The target was a bacterial MarR-type protein, from a family of helix-turn-helix transcription regulators. The site lay mostly on its helices and adjoining loops, and the binder was a 68-residue minibinder with two helices. All complex structures were predicted and all effects on binding computed from them, with nothing measured.

Target sequence: MELTCKWITLANRYYYMYLAKALAPYGINTSQYLFIAVLCREPGITQDKLPERIGINKSNVTRVLAQLEEAGFIRRESNPQDKRTTTVHPTQRAYEAYPHIMKVVAEWDAATTSMFSEEEKQTLQAQLRRLAQSAREYRGQGEARTGGEVEEG

Starting binder: SKMSKQFKEALEFFLEGFINMVSFYLREEKNASPEEREEMLKRLLKNFQIYREVFQILIKAEKKRKKQ

Computed backbone of the complex, before any changes:
Amino acid sequence: MELTCKWITLANRYYYMYLAKALAPYGINTSQYLFIAVLCREPGITQDKLPERIGINKSNVTRVLAQLEEAGFIRRESNPQDKRTTTVHPTQRAYEAYPHIMKVVAEWDAATTSMFSEEEKQTLQAQLRRLAQSAREYRGQGEARTGGEVEEG
Amino acid sequence: SKMSKQFKEALEFFLEGFINMVSFYLREEKNASPEEREEMLKRLLKNFQIYREVFQILIKAEKKRKKQ
């Protein structure tokens, strides 16, 4: 019996091995690249919106933002009228990295799906999108039921 | 001709990042010396070449789809 999670885990493991190697020249690790991509598309997004946008918990967002800030990829600004609202802004270093991230991701996708027909690619993408949305909803239901913030280990 | 949903979404991500990058450079140049502006332009042009490479990957994928 094969569960879908086996193939998701295996494909993601090889994807991240590729990303780690391909992004290292730009000073980016695999925990950081999605943050840079999102921030370059939405400069000034508030920090509190990033957990949902990235799909990781708040404490991991805080940790990765600190790493990105230390590495010079972002800066953060407190709202003078409301210090609870922190905006996150990419730097020149982030903007220079962004097209390389796009290239690396696009190259892997093209190479690893080259054996699929166009119909097969469309079906695969549609079903993966549905699975990601279902997984997001399931996680949100678990967090609501536990009655408080749940940290991912 | 008709664009796939996948190509349209990728193109939108491409354009959003590109526009925001150009806007960032325009804001940064306001306080730059002429020498600093020249260096910023060189870095921007180098970065545009990578965007062009990404665009070619997207176009190649879309052309392959249309041959179906």

## Variant 1: I50V

Ile50, on the binder's second helix, rested against target Pro99 and His100. Shortening it to valine left predicted binding essentially unchanged. Val50 reached both residues, so the extra carbon was apparently dispensable. The starting design remained the incumbent.

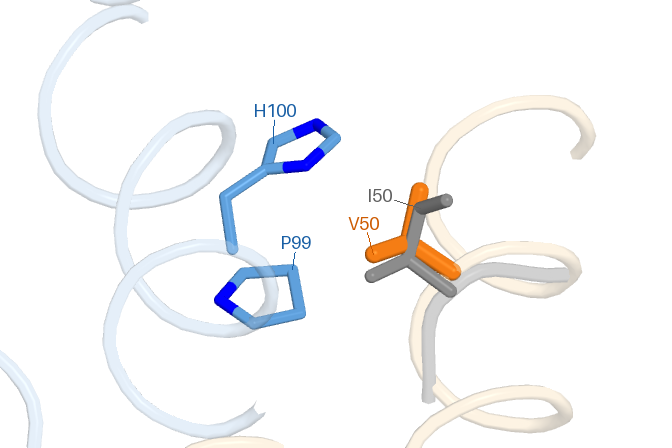
I50V beside target Pro99 and His100, with the old side chain in gray, the new one in orange and target residues in blue. Here and below, any dashes link polar atoms that lie close in one sampled model; the text follows the consensus of the predictions, so the two can differ.

## Variant 2: Q6N and M21L

On the binder's first helix, Gln6 lay against target Gln125 and hydrogen-bonded to it, while Met21 met target Tyr95. With both replaced, predicted binding was weaker. The shorter Asn6 kept the hydrogen bond but lost the packing, and Leu21 still touched Tyr95. Either reduced reach or leucine's less adaptable shape could have been responsible.

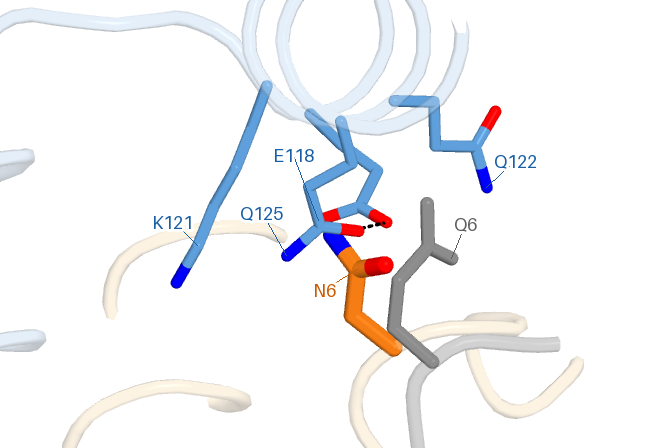
Q6N near target Glu118, Lys121, Gln122 and Gln125.

## Variant 3: I50Q

Glutamine replaced the binder isoleucine that lay on target Pro99 and His100. The replacement was predicted to be harmless. Gln50 preserved both contacts and hydrogen-bonded to His100, but burying a polar amide may have cost as much as the bond returned.

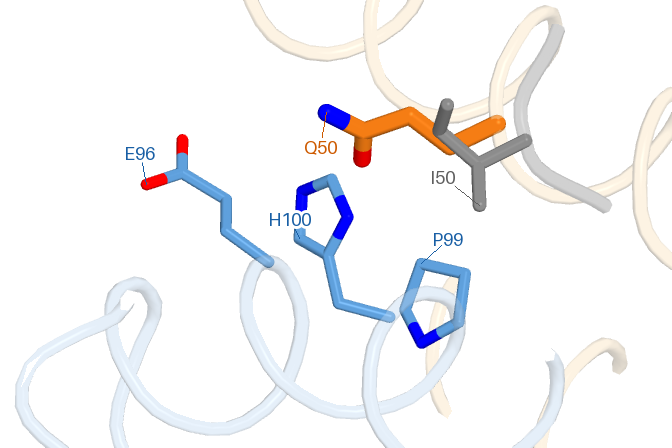
I50Q with target Glu96, Pro99 and His100.

## Variant 4: F13M and R43L

Binder Phe13 leaned on target Arg41 and shared a backbone hydrogen bond with target Tyr98. Binder Arg43 touched target Gln92 and formed a salt bridge with Glu96. Predicted affinity held steady after both replacements. Met13 reproduced the phenylalanine's contacts, and Leu43 lay against Gln92 and Glu96, suggesting that neither the ring nor the salt bridge was essential.

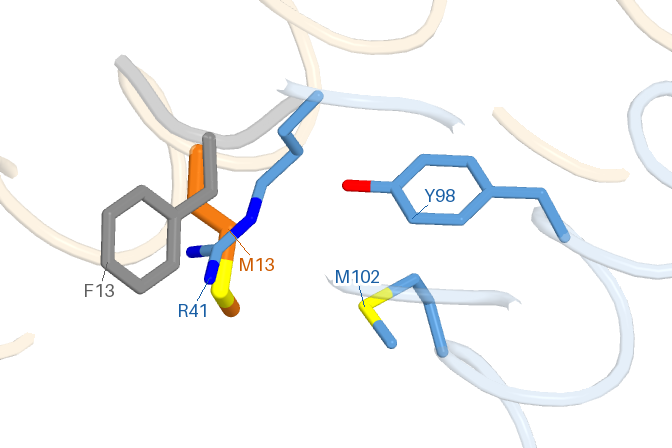
F13M among target Arg41, Tyr98 and Met102.

## Variant 5: R65A

Arg65, near the end of the binder's second helix, lay against target Glu118 without forming a salt bridge. With alanine there, the modelled interaction got stronger, and this variant became the incumbent. Ala65 still touched Glu118, and their backbones now shared a hydrogen bond. Elsewhere, binder Glu16 and Glu53 settled against target Arg41 and Lys103, respectively. Removing a long, flexible side chain may have let the helix seat better.

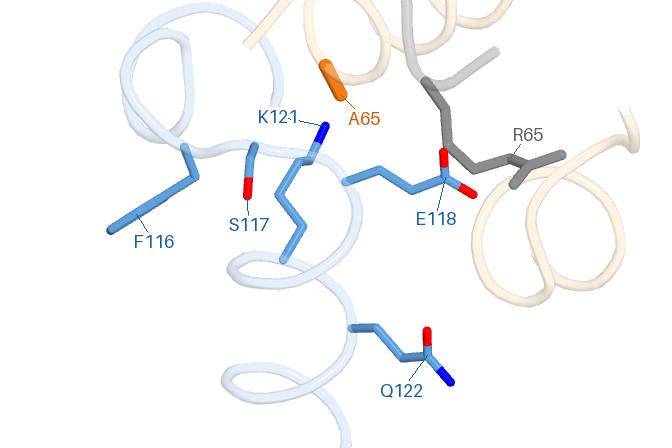
R65A beside target Phe116, Ser117, Glu118 and Lys121.

## Variant 6: Q6T and F13E

In the new incumbent, Gln6 touched target Lys121, Gln122 and Gln125, and Phe13 contacted target Arg41, Met102 and Tyr98. Replacing both made no appreciable difference to predicted binding. Thr6 lost Lys121, while Glu13 lost Met102 but kept the Arg41 contact and the backbone bond to Tyr98. Binder Glu16 also lost its salt bridge to Arg41, so these contacts seemed to have some slack.

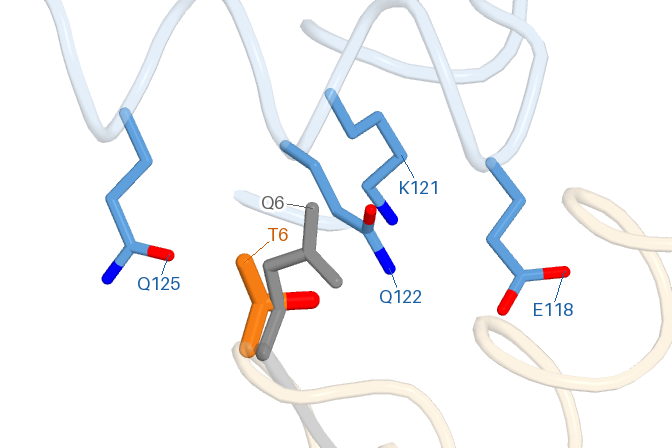
Q6T facing target Lys121, Gln122 and Gln125.

## Variant 7: Q6T and F14L

Threonine again replaced binder Gln6, the neighbor of target Lys121, Gln122 and Gln125, and leucine replaced Phe14, which only grazed target Tyr98. Predicted affinity was higher, making this variant the incumbent. Thr6 merely brushed its three neighbors, whereas Leu14 packed against target Met102, a contact that binder Phe13 gave up. A good aliphatic fit against methionine was a plausible reason, although neither replacement was tested alone.

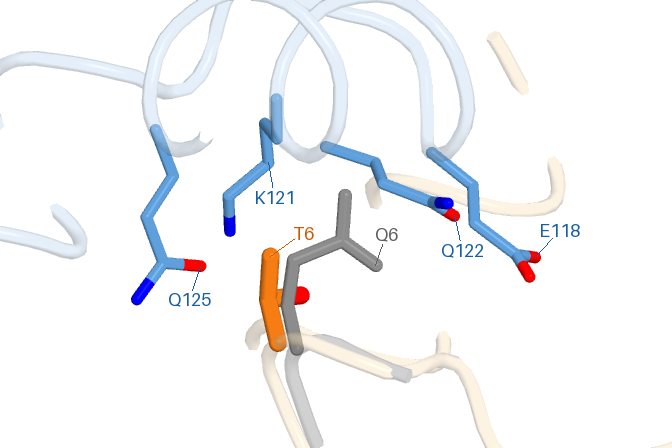
Q6T with target Glu118, Lys121, Gln122 and Gln125.

## Variant 8: F13E and F24Y

Binder Phe13 contacted target Arg41 and Tyr98, while Phe24 spanned target Thr91, Gln92 and Tyr95. The pair of replacements was predicted to be harmless. Glu13 retained the Arg41 contact and backbone bond, and Tyr24 kept the ring's packing while hydrogen-bonding to the Gln92 backbone. Preserving the existing contacts probably mattered more than adding one.

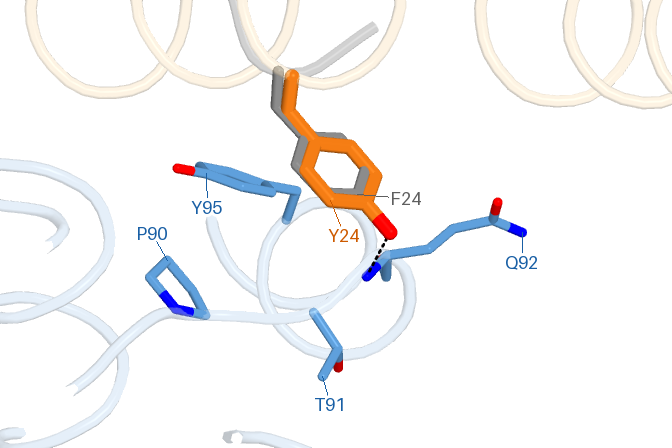
F24Y against target Thr91, Gln92 and Tyr95.

## Variant 9: R43S

By now, binder Arg43 made only glancing contact with target Gln92 and Glu96. Serine left the modelled interaction about as strong as before. Ser43 hydrogen-bonded to Glu96, while binder Glu9 lost its bond to target Gln125. Position 43 appeared peripheral, with little need for length or charge.

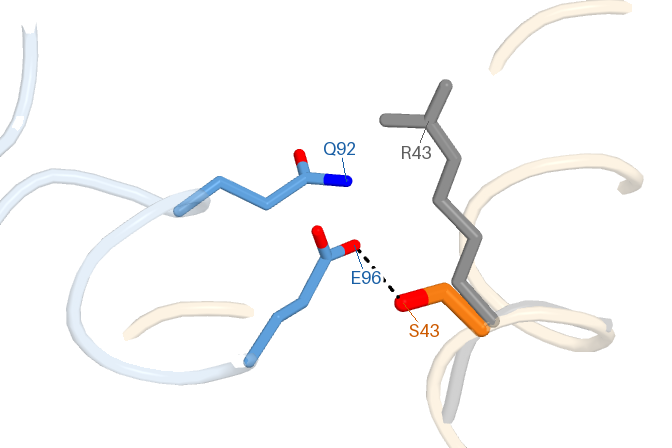
R43S near target Gln92 and Glu96.

## Variant 10: N47L and E53D

On the binder's second helix, Asn47 touched target Glu96 and Pro99, and Glu53 formed a salt bridge with target Lys103. Predicted affinity stayed level with both replaced. Leu47 touched Glu96 but not Pro99, and Asp53 kept the salt bridge while packing against Lys103. The flexible lysine could presumably accommodate a shorter acid.

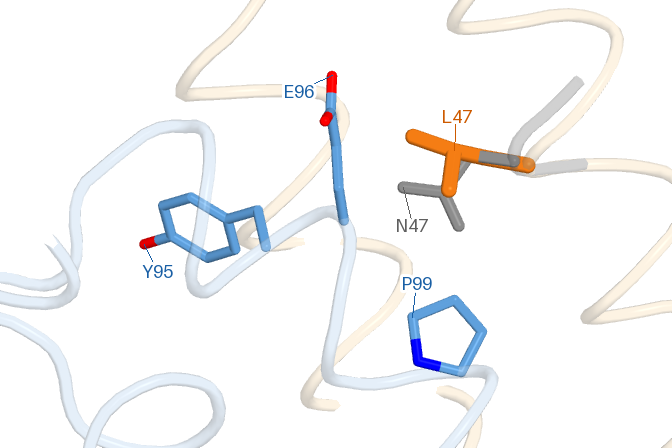
N47L alongside target Tyr95, Glu96 and Pro99.

## Variant 11: F24Y

Tyrosine alone replaced binder Phe24, whose ring covered target Thr91, Gln92 and Tyr95. Predicted binding was much the same. The packing persisted and the bond to the Gln92 backbone reappeared, perhaps merely replacing one that the hydroxyl would otherwise make with water.

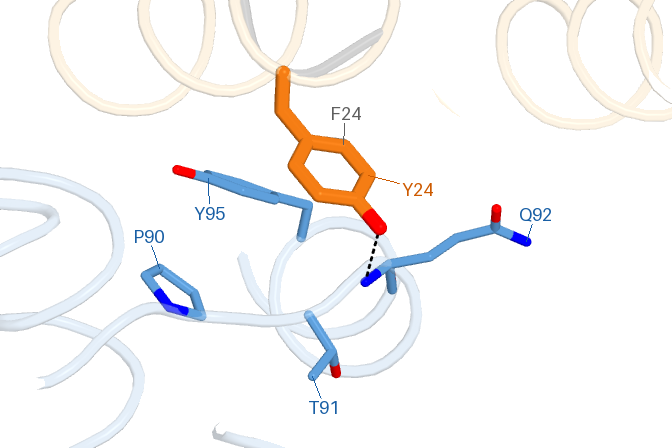
F24Y with target Pro90, Thr91, Gln92 and Tyr95.

## Variant 12: F13V and A61G

Binder Phe13 met target Arg41 and Tyr98, and Ala61 lightly touched target Ala110 and Lys121. Shrinking both was predicted to be harmless. Val13 kept the Arg41 contact and the Tyr98 bond, while Gly61 only skimmed Lys121. A bond made through the backbone would explain why position 13 accepted such different side chains.

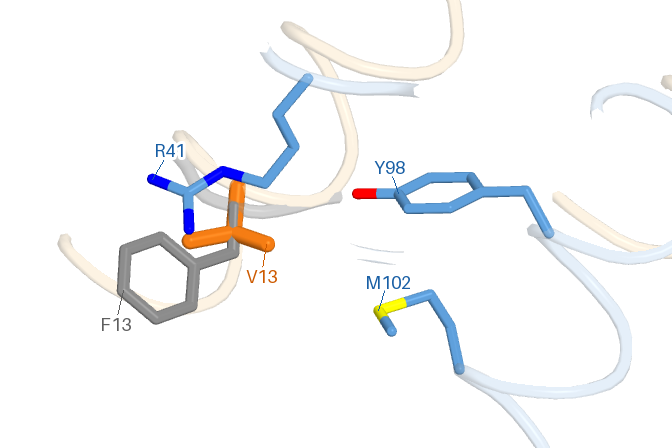
F13V near target Arg41, Tyr98 and Met102.

## Variant 13: G17V and R43L

Gly17, on the binder's first helix, just brushed target Cys40, Arg41, Tyr95 and Tyr98, and binder Arg43 grazed target Gln92 and Glu96. With both replaced, the modelled interaction got weaker. Val17 pressed against Cys40, Arg41 and Tyr98, and Leu43 against Gln92 and Glu96. However, binder Phe13 lost its backbone bond to Tyr98, and Glu9 and Glu16 also lost contacts. Since R43L had been tolerated in an earlier pair, valine wedging the helix away was the likelier explanation.

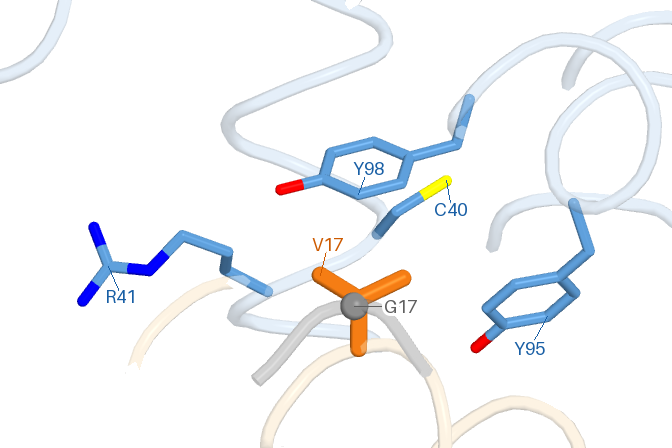
G17V amid target Cys40, Arg41, Tyr95 and Tyr98.

## Variant 14: E16Q and G17D

Binder Glu16 lay on target Arg41, and neighboring Gly17 sat close to target Cys40, Arg41, Tyr95 and Tyr98. After both replacements, predicted affinity was far lower. Asp17 formed a salt bridge with Arg41 and a hydrogen bond with Tyr98, but Gln16 held no consistent contact, and the backbone bond from binder Phe13 to Tyr98 vanished again. Forcing a charged side chain into this tight space probably cost more than its bonds repaid, though E16Q may have contributed.

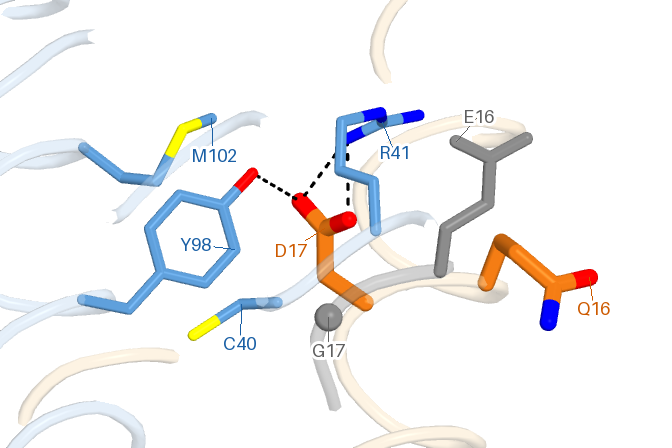
G17D and E16Q beside target Cys40, Arg41, Tyr98 and Met102.

## Variant 15: F24Y and Y51V

Binder Phe24 rested on target Thr91, Gln92 and Tyr95, and binder Tyr51 on target Tyr98 and Pro99. This combination was predicted to be harmful. Tyr24 behaved as before, but Val51 lost Tyr98 and scarcely reached Pro99. Because F24Y alone had been neutral, the likely cause was losing the broad ring at position 51.

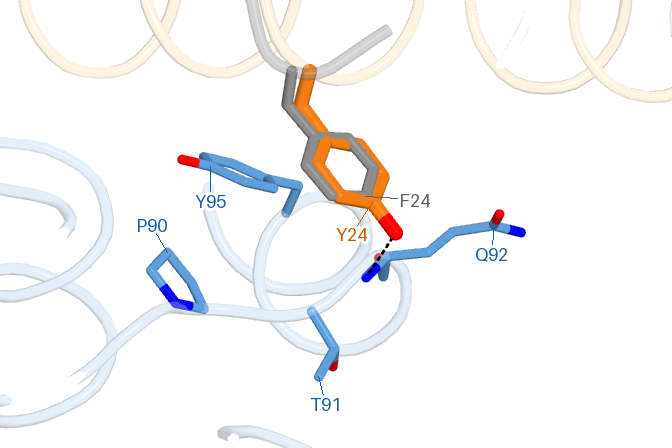
F24Y over target Thr91, Gln92 and Tyr95.

## Variant 16: E16Q and A65L

Binder Glu16 touched target Arg41, while Ala65 touched target Glu118 and bonded to its backbone. Replacing both left predicted binding about even. Gln16 stayed on Arg41, which pointed further toward G17D as the problem in variant 14. Leu65 gave up the backbone bond but packed against Glu118 and Lys121, so neither that bond nor a small side chain seemed indispensable.

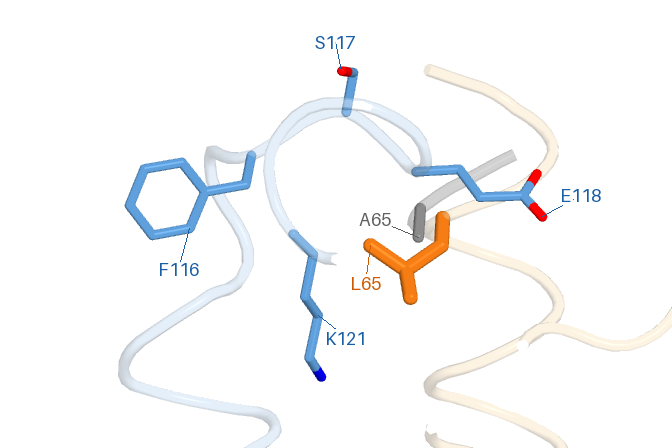
A65L next to target Phe116, Ser117, Glu118 and Lys121.

## The resulting design

Variant 7 was the best overall, carrying R65A, Q6T and F14L. Its predicted binding was much stronger than the starting design's, and its interface was modelled with confidence.

Final binder: SKMSKTFKEALEFLLEGFINMVSFYLREEKNASPEEREEMLKRLLKNFQIYREVFQILIKAEKKAKKQ

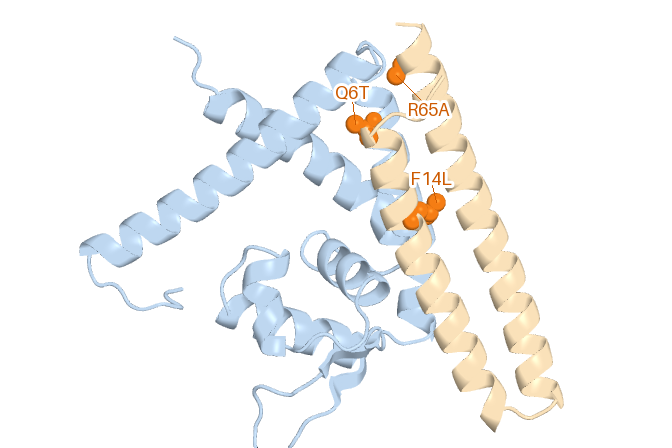
The whole final complex, with the target in pale blue, the binder in pale orange and side chains differing from the start as orange spheres.

## What the target favored

The predictions favored nonpolar packing along target Tyr95, Tyr98, Pro99 and Met102. The binder supplied a large aromatic at 51, phenylalanine or tyrosine at 24, methionine at 21, and leucine at 14, the last introduced together with Thr6. Glycine at 17 appeared to let the first helix approach closely.

Around this core, binder Asn20 bonded to the backbones of target Cys40 and Arg41, Glu9 paired with target Arg129, and Val54 and Ile57 lay against target Lys103, although none was varied. Either acid at binder position 53 paired with Lys103. Near target Glu118, the predictions preferred alanine to arginine at 65 and also tolerated leucine. Binder positions 13, 43 and 50 accepted both polar and nonpolar side chains.

The models argued against adding bulk or charge at 17, shrinking 51, or combining Q6N with M21L. New hydrogen bonds and salt bridges did not reliably raise predicted affinity, and preserving the close fit appeared to matter more.